Biochemist: The target is a bacterial ferredoxin, with this sequence: MRVEADQPKCVASGQCVLAAPDVFDQDDDGIVVVLDDHPEESMHDDVREAAAICPAAAIRLADK

The starting antibody Fv, numbered sequentially along each chain, is: VH: QVQLVQSGAEVKKPGASVKVSCKASGYTFTSYHINWMRQAPGQGLEWMGWILPSKGFTTYADKFQGRVTFTLDTSISTAYMELSRLRSDDTAVYYCARIPIGAKYIYLDKWGQGTLVTVSS VL: DVVMTQSPLSLPVTLGQPASISCRSSQSIQLTTGYSFLHWYLQKPGQSPQLLIYLASNRYWGVPDRFSGSGSGTDFTLKISRVEAEDVGVYYCMQNYQFLGTFGQGTKLEIK

Predicted structure:
């Protein structure tokens, strides 16, 4: 699983950080930052949840 | 001394539009989402949507999509809500409130005083 | 749309006695990490709503410790250990999962 954030789309809600805090963080403007763009399988459900909860659909997931 | 001060009460006829202002002071305007709610007389709170002042992004509740527009004037730390094609059941007190831009602060911590909008013939 | 259902809608309480308000969501508003996007507000007569509890169980700054929140998933409770005269008003639960808000119907707390 490869994780990307479309930062221009981010609405600074912070919900993705609560869903997957080991994979996502926020900068000083509340914009999502990807900490781990190839998370271990044990985190994949949390990462999918973070992508689903994002109000702007700013998190993209790929099977690579 | 964080304050959200809203514009005064308005009386409108059906079919008109109303624009309510919400002026922020005592905090960094771009560090909070502004949410809009309304409350019809004797009724509960209803969420209308939000605007992000730093980017101008908006979300509207489905019920209001197409009739409501949120705008900003960041030079005077003010948010606006405009509701068009007013009906008598739009009579309500309209509130602005803020949510911080941060993972642990996903709540409406400060509210404006409310603006009564009355729609009657 | 997530529907929030409060119970009871009217809550007369004797001064100094406990009160309990229930809030139920039509679907889970909880993350796997344990955060529930459920917040409690009090609207005192003639006032704007004020925040009491955020993320189900956290008291907002300045809120007396007689207020507590609990619950997870779809079922949430606000408790007041000893009701005081200043606690009169309408209590609302509110969820904002996916940053899309909905309020419960409100619970009117009155001193009997």
């Amino acid at each position: 699983m490869r994780v990307e954030a479309d930062q221009p789309k981010c609405v600074a809600s912070g919900q993705c950080v609560l869903a997957a805090p080991d994979v996502f963080d926020q900068d000083d403007d509340g914009i999502v930052v990807v900490l781990d763009d190839h998370p271990e399988e044990s985190m994949h459900d949390d990462v999918r949840e973070a992508a689903a909860i994002c109000p702007a659909a700013a998190i993209r997931l790929a099977d690579k | 001394q964080v304050q959200l001060v809203q514009s005064g009460a308005e009386v409108k006829k059906p079919g008109a539009s109303v624009k309510v202002s919400c002026k922020a002071s005592g905090y960094t305007f771009t560090s909070y989402h502004i949410n809009w709610m309304r409350q019809a007389p004797g009724q509960g709170l209803e969420w209308m949507g939000w605007i992000l002042p730093s980017k101008g992004f908006t979300t509207y509740a489905d019920k209001f999509q197409g009739r409501v527009t949120f705008t900003l004037d960041t030079s005077i730390s003010t948010a606006y809500m405009e509701l068009s094609r007013l009906r008598s059941d739009d009579t309500a007190v309209y509130y602005c409130a803020r949510i911080p831009i941060g993972a642990k602060y996903i709540y409406l911590d400060k509210w404006g005083q409310g603006t009564l909008v009355t729609v009657s013939s | 749309d997530v529907v929030m259902t409060q119970s009871p809608l009217s809550l007369p309480v004797t001064l100094g006695q406990p009160a309990s308000i229930s809030c139920r969501s039509s679907q889970s508003i909880q993350l796997t990490t344990g955060y529930s996007f459920l917040h409690w507000y009090l609207q005192k007569p003639g006032q704007s709503p004020q925040l009491l509890i955020y993320l189900a169980s956290n008291r907002y700054w300045g809120v007396p410790d007689r207020f507590s929140g609990s619950g997870s998933g779809t079922d949430f409770t606000l408790k007041i250990s000893r009701v005081e005269a200043e606690d009169v008003g309408v209590y609302y639960c509110m969820q904002n999962y996916q940053f899309l808000g909905t309020f419960g119907q409100g619970t009117k707390l009155e001193i009997k």

Structural biologist: All the structures and changes in binding discussed here are computed predictions, unconfirmed by experiment.

Biochemist: The first trial is VL Q98R, in CDR-L3. What does the glutamine touch, and how does arginine compare?

Structural biologist: VL Gln98 lies against target Ile53 and makes two hydrogen bonds, one from its backbone to target Gln15 and one to the backbone of target Ala52. The swap scores about level with its parent, the best design so far, so glutamine stays. Arginine reproduces all three contacts, although VH Ile106 loses touch with target Gln15. Either long polar side chain seems to fit.

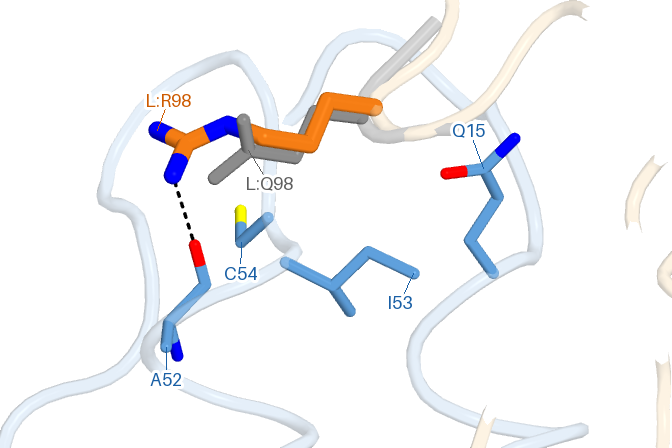
VL Q98R is shown with the old side chain in gray, the new one in orange, and target Gln15, Ala52, Ile53 and Cys54 in blue. Dashes in these pictures mark polar contacts in a single prediction; only those that persist from model to model count as bonds in the text.

Biochemist: In CDR-H1, VH His33 hydrogen-bonds to the backbone of target Val11 and rests on Ala12. What happens with H33Q?

Structural biologist: It scores far below the parent. The complex cannot be modelled reliably, so the new contacts are unknown. Glutamine can also form hydrogen bonds, but it may lack the shape and rigidity that suit the ring to this spot.

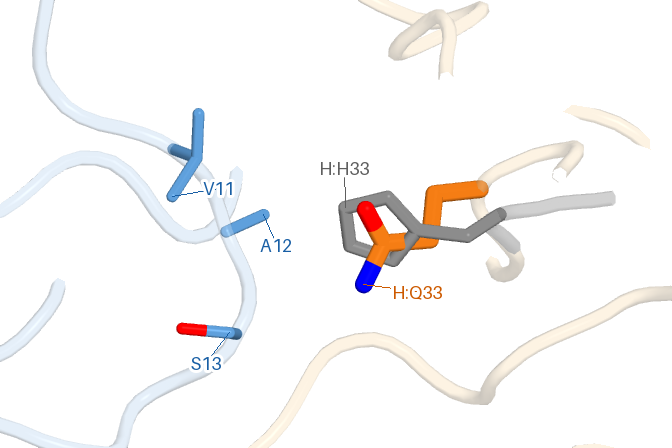
VH H33Q is shown with target Val11, Ala12 and Ser13.

Biochemist: VH Ile106, in CDR-H3, leans on target Gln15. How does I106L fare?

Structural biologist: About the same as the parent, and it is not kept. Leucine still touches target Gln15, and a hydrogen bond appears between the backbones of VH Gly102 and target Ala12. Moving a branch within this hydrophobic side chain apparently matters little.

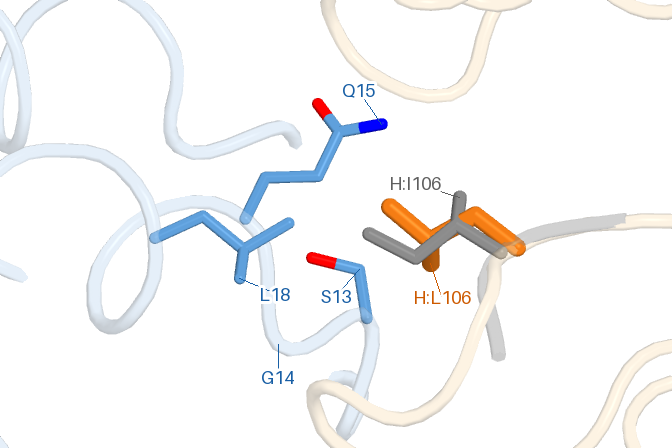
VH I106L is shown with target Ser13, Gly14, Gln15 and Leu18.

Biochemist: What about VH L52Q? That CDR-H2 leucine sits against target Val11.

Structural biologist: The variant falls far below the parent and yields no trustworthy structure. In the parent, VH Trp50, Leu52 and Phe57 gather around the target's valine, so a polar amide probably disrupts a hydrophobic cluster.

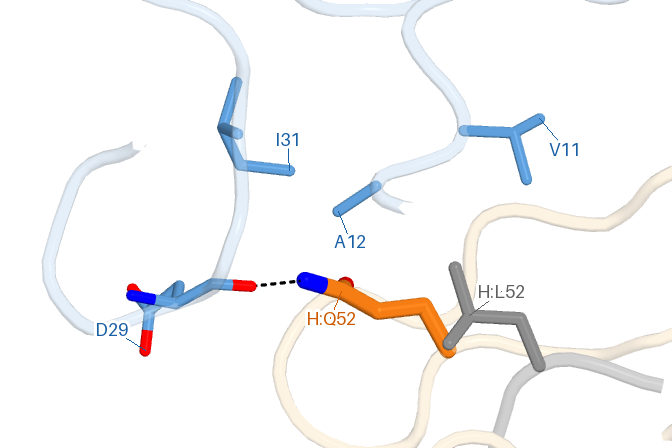
VH L52Q is shown with target Val11, Ala12, Asp29 and Ile31.

Biochemist: The next trial pairs VH F57I with VL F37L. What do those rings contact?

Structural biologist: VH Phe57 touches target Val11, while VL Phe37, in CDR-L1, spans target Gln15, Leu18 and Ile53. The pair scores below the parent. Its placement is too uncertain to read contacts from. Smaller aliphatic side chains may cover these surfaces less well, but neither swap can be singled out.

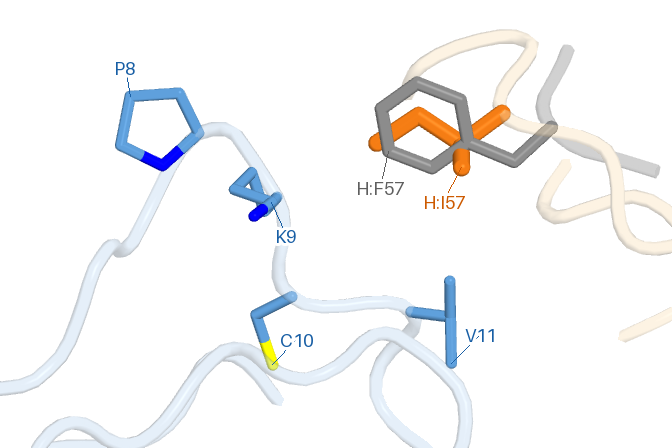
VH F57I is shown with target Pro8, Lys9, Cys10 and Val11.

Biochemist: VH Gly102, in CDR-H3, only grazes target Ala12, Ser13 and Gln26. What does G102R do?

Structural biologist: It scores above the parent and is carried forward. The arginine hydrogen-bonds to the backbone of target Asp27. Its neighbor, VH Ile101, gains a backbone hydrogen bond to target Gln26 and a contact with Gly30. A long side chain likely reaches surface that glycine leaves unused, and its positive charge should suit the target's acidic run of Asp27, Asp28 and Asp29.

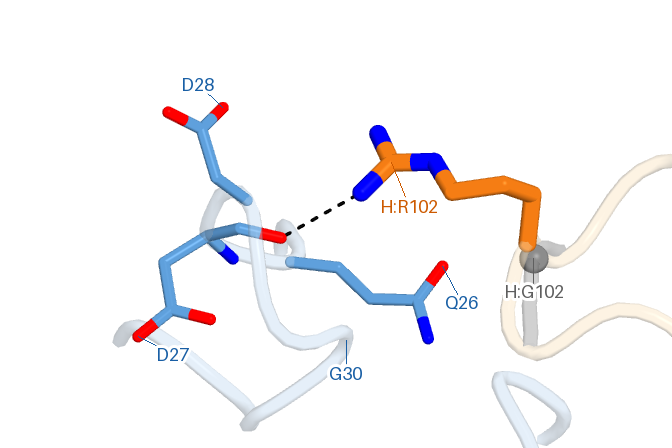
VH G102R is shown with target Gln26, Asp27, Asp28 and Gly30.

Biochemist: On this new parent, VL Gln98 still meets target Gln15, Ala52 and Ile53. How does Q98R do here?

Structural biologist: There is no appreciable change, so the parent stands. Arginine makes the same contacts as glutamine, and an added contact between VH Lys104 and target Leu18 brings no evident benefit.

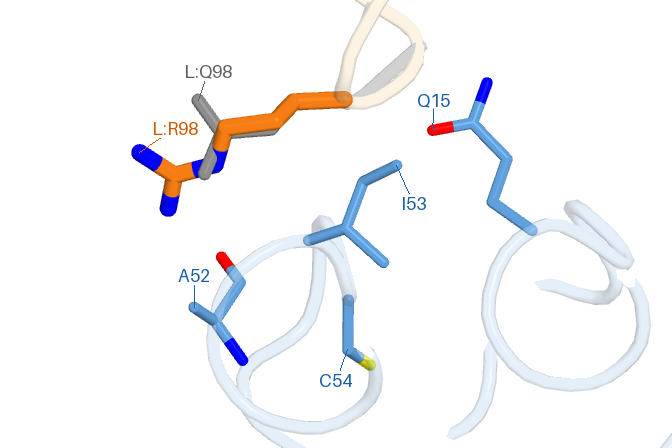
VL Q98R is shown with target Gln15, Ala52, Ile53 and Cys54.

Biochemist: And VH H33Y together with VL Q98L? The histidine engages target Val11 and Ala12, and the glutamine target Gln15, Ala52 and Ile53.

Structural biologist: That combination lands far below the parent. Tyrosine hydrogen-bonds to the backbones of both target Val11 and Ala12, while leucine gives up the bond to target Ala52. Elsewhere, VH Trp50 loses target Val11, and VL Leu31 and Phe37 lose target Ile53. The lost packing may outweigh the added hydrogen bond, though either swap could be responsible.

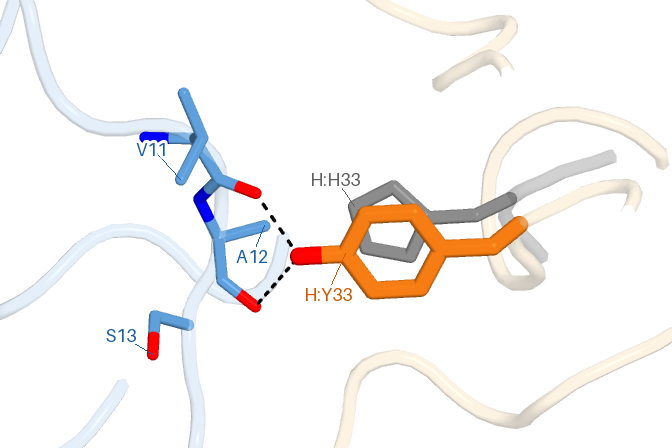
VH H33Y is shown with target Val11, Ala12 and Ser13.

Biochemist: Next come VH I101L and VL F99W in one trial. What is there beforehand?

Structural biologist: VH Ile101 contacts target Ala12, Asp29 and Gly30, with its backbone bonded to Gln26. VL Phe99 covers target Ser13 and Pro55, with its backbone bonded to Gln15. Together the swaps score below the parent. Leucine loses target Asp29 and Gly30. Tryptophan keeps the packing but loses the hydrogen bond, and VL Gln98 loses both of its own. Although VL Tyr97 picks up a bond to target Gln15, these conservative changes together seem to unsettle a close fit.

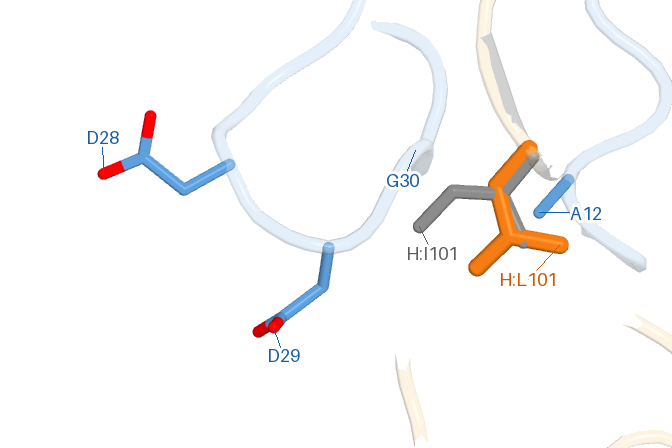
VH I101L is shown with target Ala12, Asp28, Asp29 and Gly30.

Biochemist: VL Thr32, in CDR-L1, hydrogen-bonds to target Glu49 through both backbone and side chain. What comes of T32R?

Structural biologist: This one scores above the parent and replaces it, joining VH G102R. Arginine keeps the backbone bond, lies along target Asp45 and Glu49, and forms a salt bridge with Asp46. The likely advantage is a long, positive side chain facing an acidic helix.

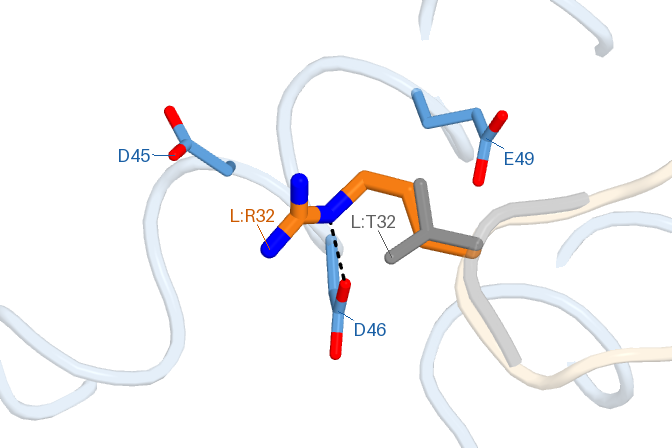
VL T32R is shown with target Asp45, Asp46 and Glu49.

Biochemist: With both arginines in place, what does VL Q98R do? The glutamine's partners remain target Gln15, Ala52 and Ile53.

Structural biologist: It roughly ties with the parent and is left out. Those contacts all persist, while VH Ile106 slips off target Gln15. This arginine finds no acidic partner, which may be why its charge adds nothing.

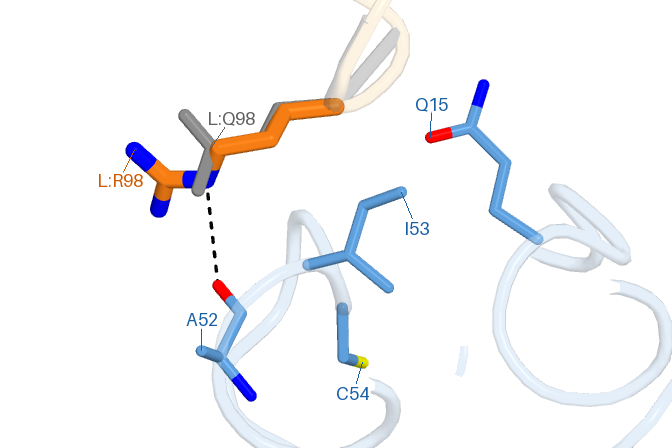
VL Q98R is shown with target Gln15, Ala52, Ile53 and Cys54.

Biochemist: How about VL F37R, where the ring touches target Gln15, Leu18 and Ile53?

Structural biologist: It scores far below the parent, and no dependable model of the complex emerges. Presumably a charged group is costly to bury against the target's leucine and isoleucine, and the ring's broad packing face is gone too.

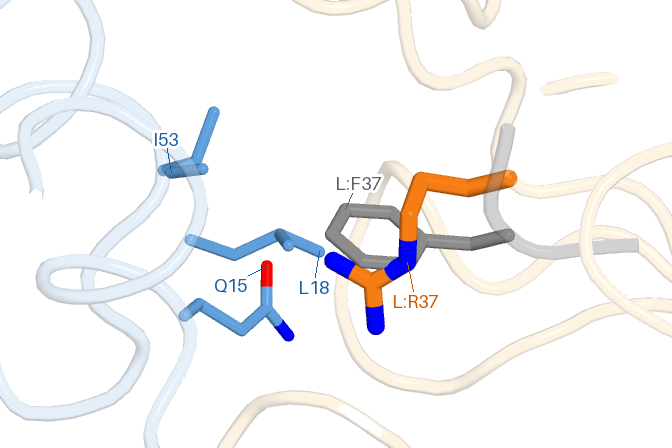
VL F37R is shown with target Gln15, Leu18 and Ile53.

Biochemist: VL Q98P replaces the glutamine that bonds to target Gln15 and Ala52 and touches Ile53. What is the result?

Structural biologist: Proline comes in below the parent. It still touches target Ile53 but makes neither hydrogen bond. VL Phe99 also loses its bond to target Gln15, and VL Leu31 and Phe37 leave target Ile53. Proline lacks a backbone NH and restricts the chain's angles, so it plausibly distorts how CDR-L3 meets the target.

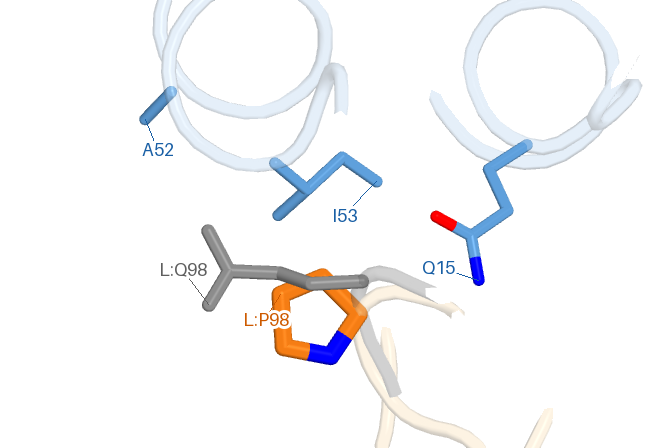
VL Q98P is shown with target Gln15, Ala52 and Ile53.

Biochemist: In the same loop, VL Asn96 bonds to target Gln15 through its backbone. Where does N96T end up?

Structural biologist: Below the parent. Threonine keeps that bond and VL Tyr97 adds another to the same residue, but VL Phe37 loses target Gln15 and Ile53, and VL Leu31 loses Ile53 as well. The asparagine side chain may help position nearby residues in a way that branched threonine cannot.

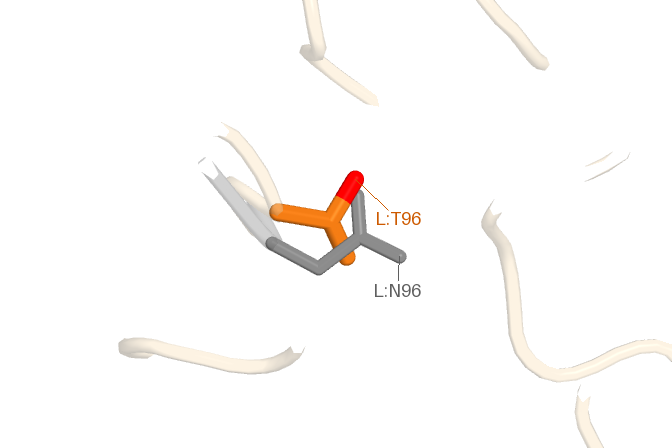
VL N96T is shown with no target residue near enough to be drawn.

Biochemist: Another trial combines VH I101P and VL F37L. The isoleucine meets target Ala12, Gln26, Asp29 and Gly30, and the phenylalanine target Gln15, Leu18 and Ile53. How does it go?

Structural biologist: The design scores far below the parent. Proline retains only the backbone bond to target Gln26, and leucine reaches only target Gln15. A few contacts form elsewhere, but VH His33 loses its bond to target Val11, VH Leu52 loses its packing there, and VH Lys55 loses its bond to target Gln7. Poorer packing in both chains probably contributes, though the two swaps cannot be separated.

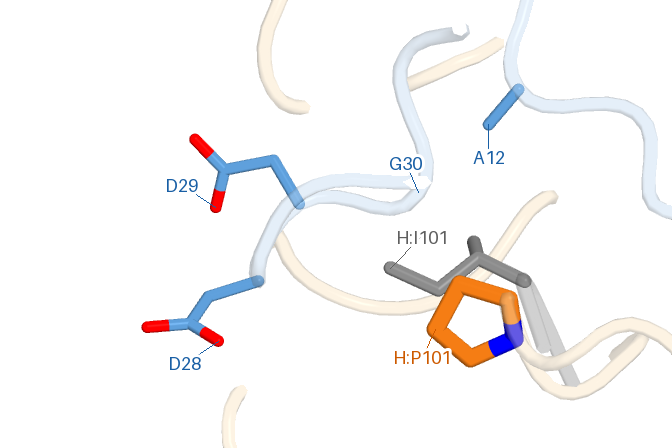
VH I101P is shown with target Ala12, Asp28, Asp29 and Gly30.

Biochemist: What of VH F57E with VL Q98I? The ring rests on target Val11, and the glutamine contacts target Gln15, Ala52 and Ile53.

Structural biologist: Together they drop far below the parent. Glutamate merely brushes target Pro8 and Val11, and isoleucine holds no lasting contact. VL Leu31 and Phe37 lose target Ile53, and VL Phe99 loses its bond to target Gln15. New hydrogen bonds from VL Tyr97 evidently do not compensate. Charge in the hydrophobic cluster, a branched residue in CDR-L3, or both could be the cause.

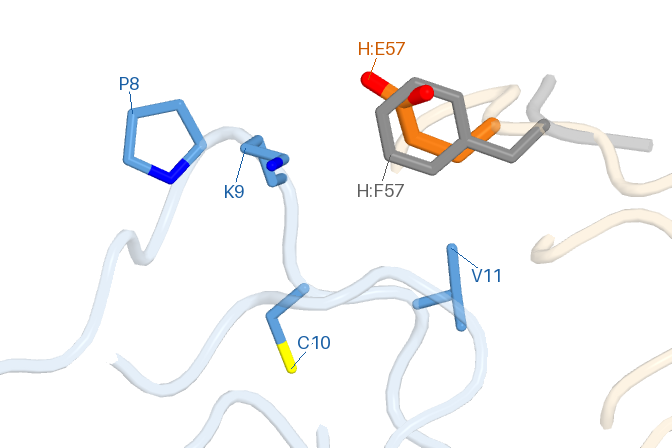
VH F57E is shown with target Pro8, Lys9, Cys10 and Val11.

Biochemist: And VH I106N with VL Q98R? The isoleucine leans on target Gln15, which the glutamine also engages along with target Ala52 and Ile53.

Structural biologist: The pair scores above the parent, and both swaps are kept. Asparagine stays against target Gln15 and now hydrogen-bonds to it and to the backbone of target Ser13. VL Arg98 keeps target Gln15 and Ile53 but lacks the Ala52 bond. VH Arg102 gains a salt bridge with target Asp28, while VH Ala103 loses its packing on target Gly14, Val17 and Leu18. Since Q98R alone changes little on the same parent, the asparagine's hydrogen bonds are the likelier explanation, although the swaps may cooperate.

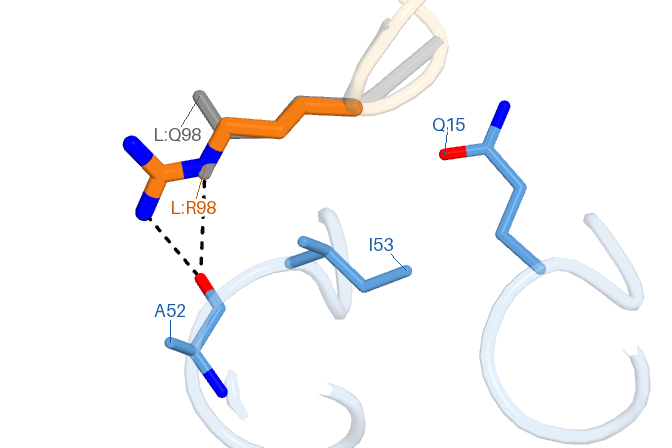
VL Q98R is shown with target Gln15, Ala52 and Ile53.

Biochemist: Which design is best overall?

Structural biologist: The one carrying VH G102R and I106N with VL T32R and Q98R. It scores far above the starting design, and its interface is predicted with confidence. Its sequence is: VH: QVQLVQSGAEVKKPGASVKVSCKASGYTFTSYHINWMRQAPGQGLEWMGWILPSKGFTTYADKFQGRVTFTLDTSISTAYMELSRLRSDDTAVYYCARIPIRAKYNYLDKWGQGTLVTVSS VL: DVVMTQSPLSLPVTLGQPASISCRSSQSIQLRTGYSFLHWYLQKPGQSPQLLIYLASNRYWGVPDRFSGSGSGTDFTLKISRVEAEDVGVYYCMQNYRFLGTFGQGTKLEIK

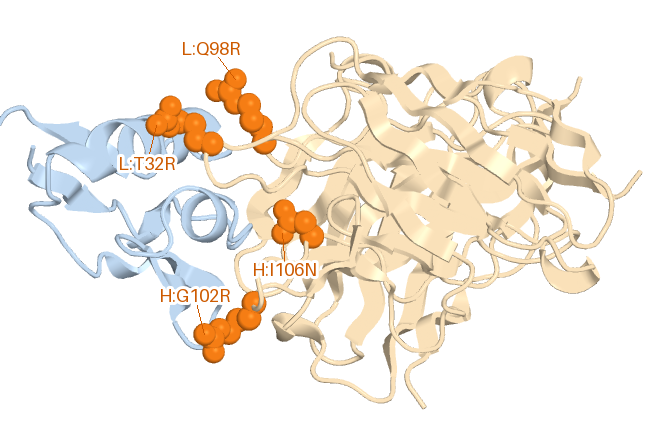
The whole final complex is shown with the target in pale blue, the binder in pale orange, and side chains that differ from the start as orange spheres.

Biochemist: So what does this target want from a binder?

Structural biologist: The predictions favor preserving two hydrophobic patches. VH Trp50, Leu52 and Phe57 surround target Val11, with VH His33 and Lys55 bonding to the nearby target backbone. VL Leu31, Tyr35, Phe37 and Tyr97 between them cover target Leu18 and Ile53. Around target Gln15, they favor hydrogen bonds, from a small polar side chain at VH 106 and from the backbone of VL 96, 98 and 99. Arginine suits VH 102 and VL 32, where it reaches acidic stretches, while VL 98 accepts glutamine or arginine about equally.

They argue against putting polar or charged residues into the hydrophobic patches, replacing VH His33, or altering CDR-L3 with threonine at VL 96 or proline at VL 98. VH Phe57, VH Ile101 and VL Phe99 also look best left alone, though that evidence comes only from paired swaps.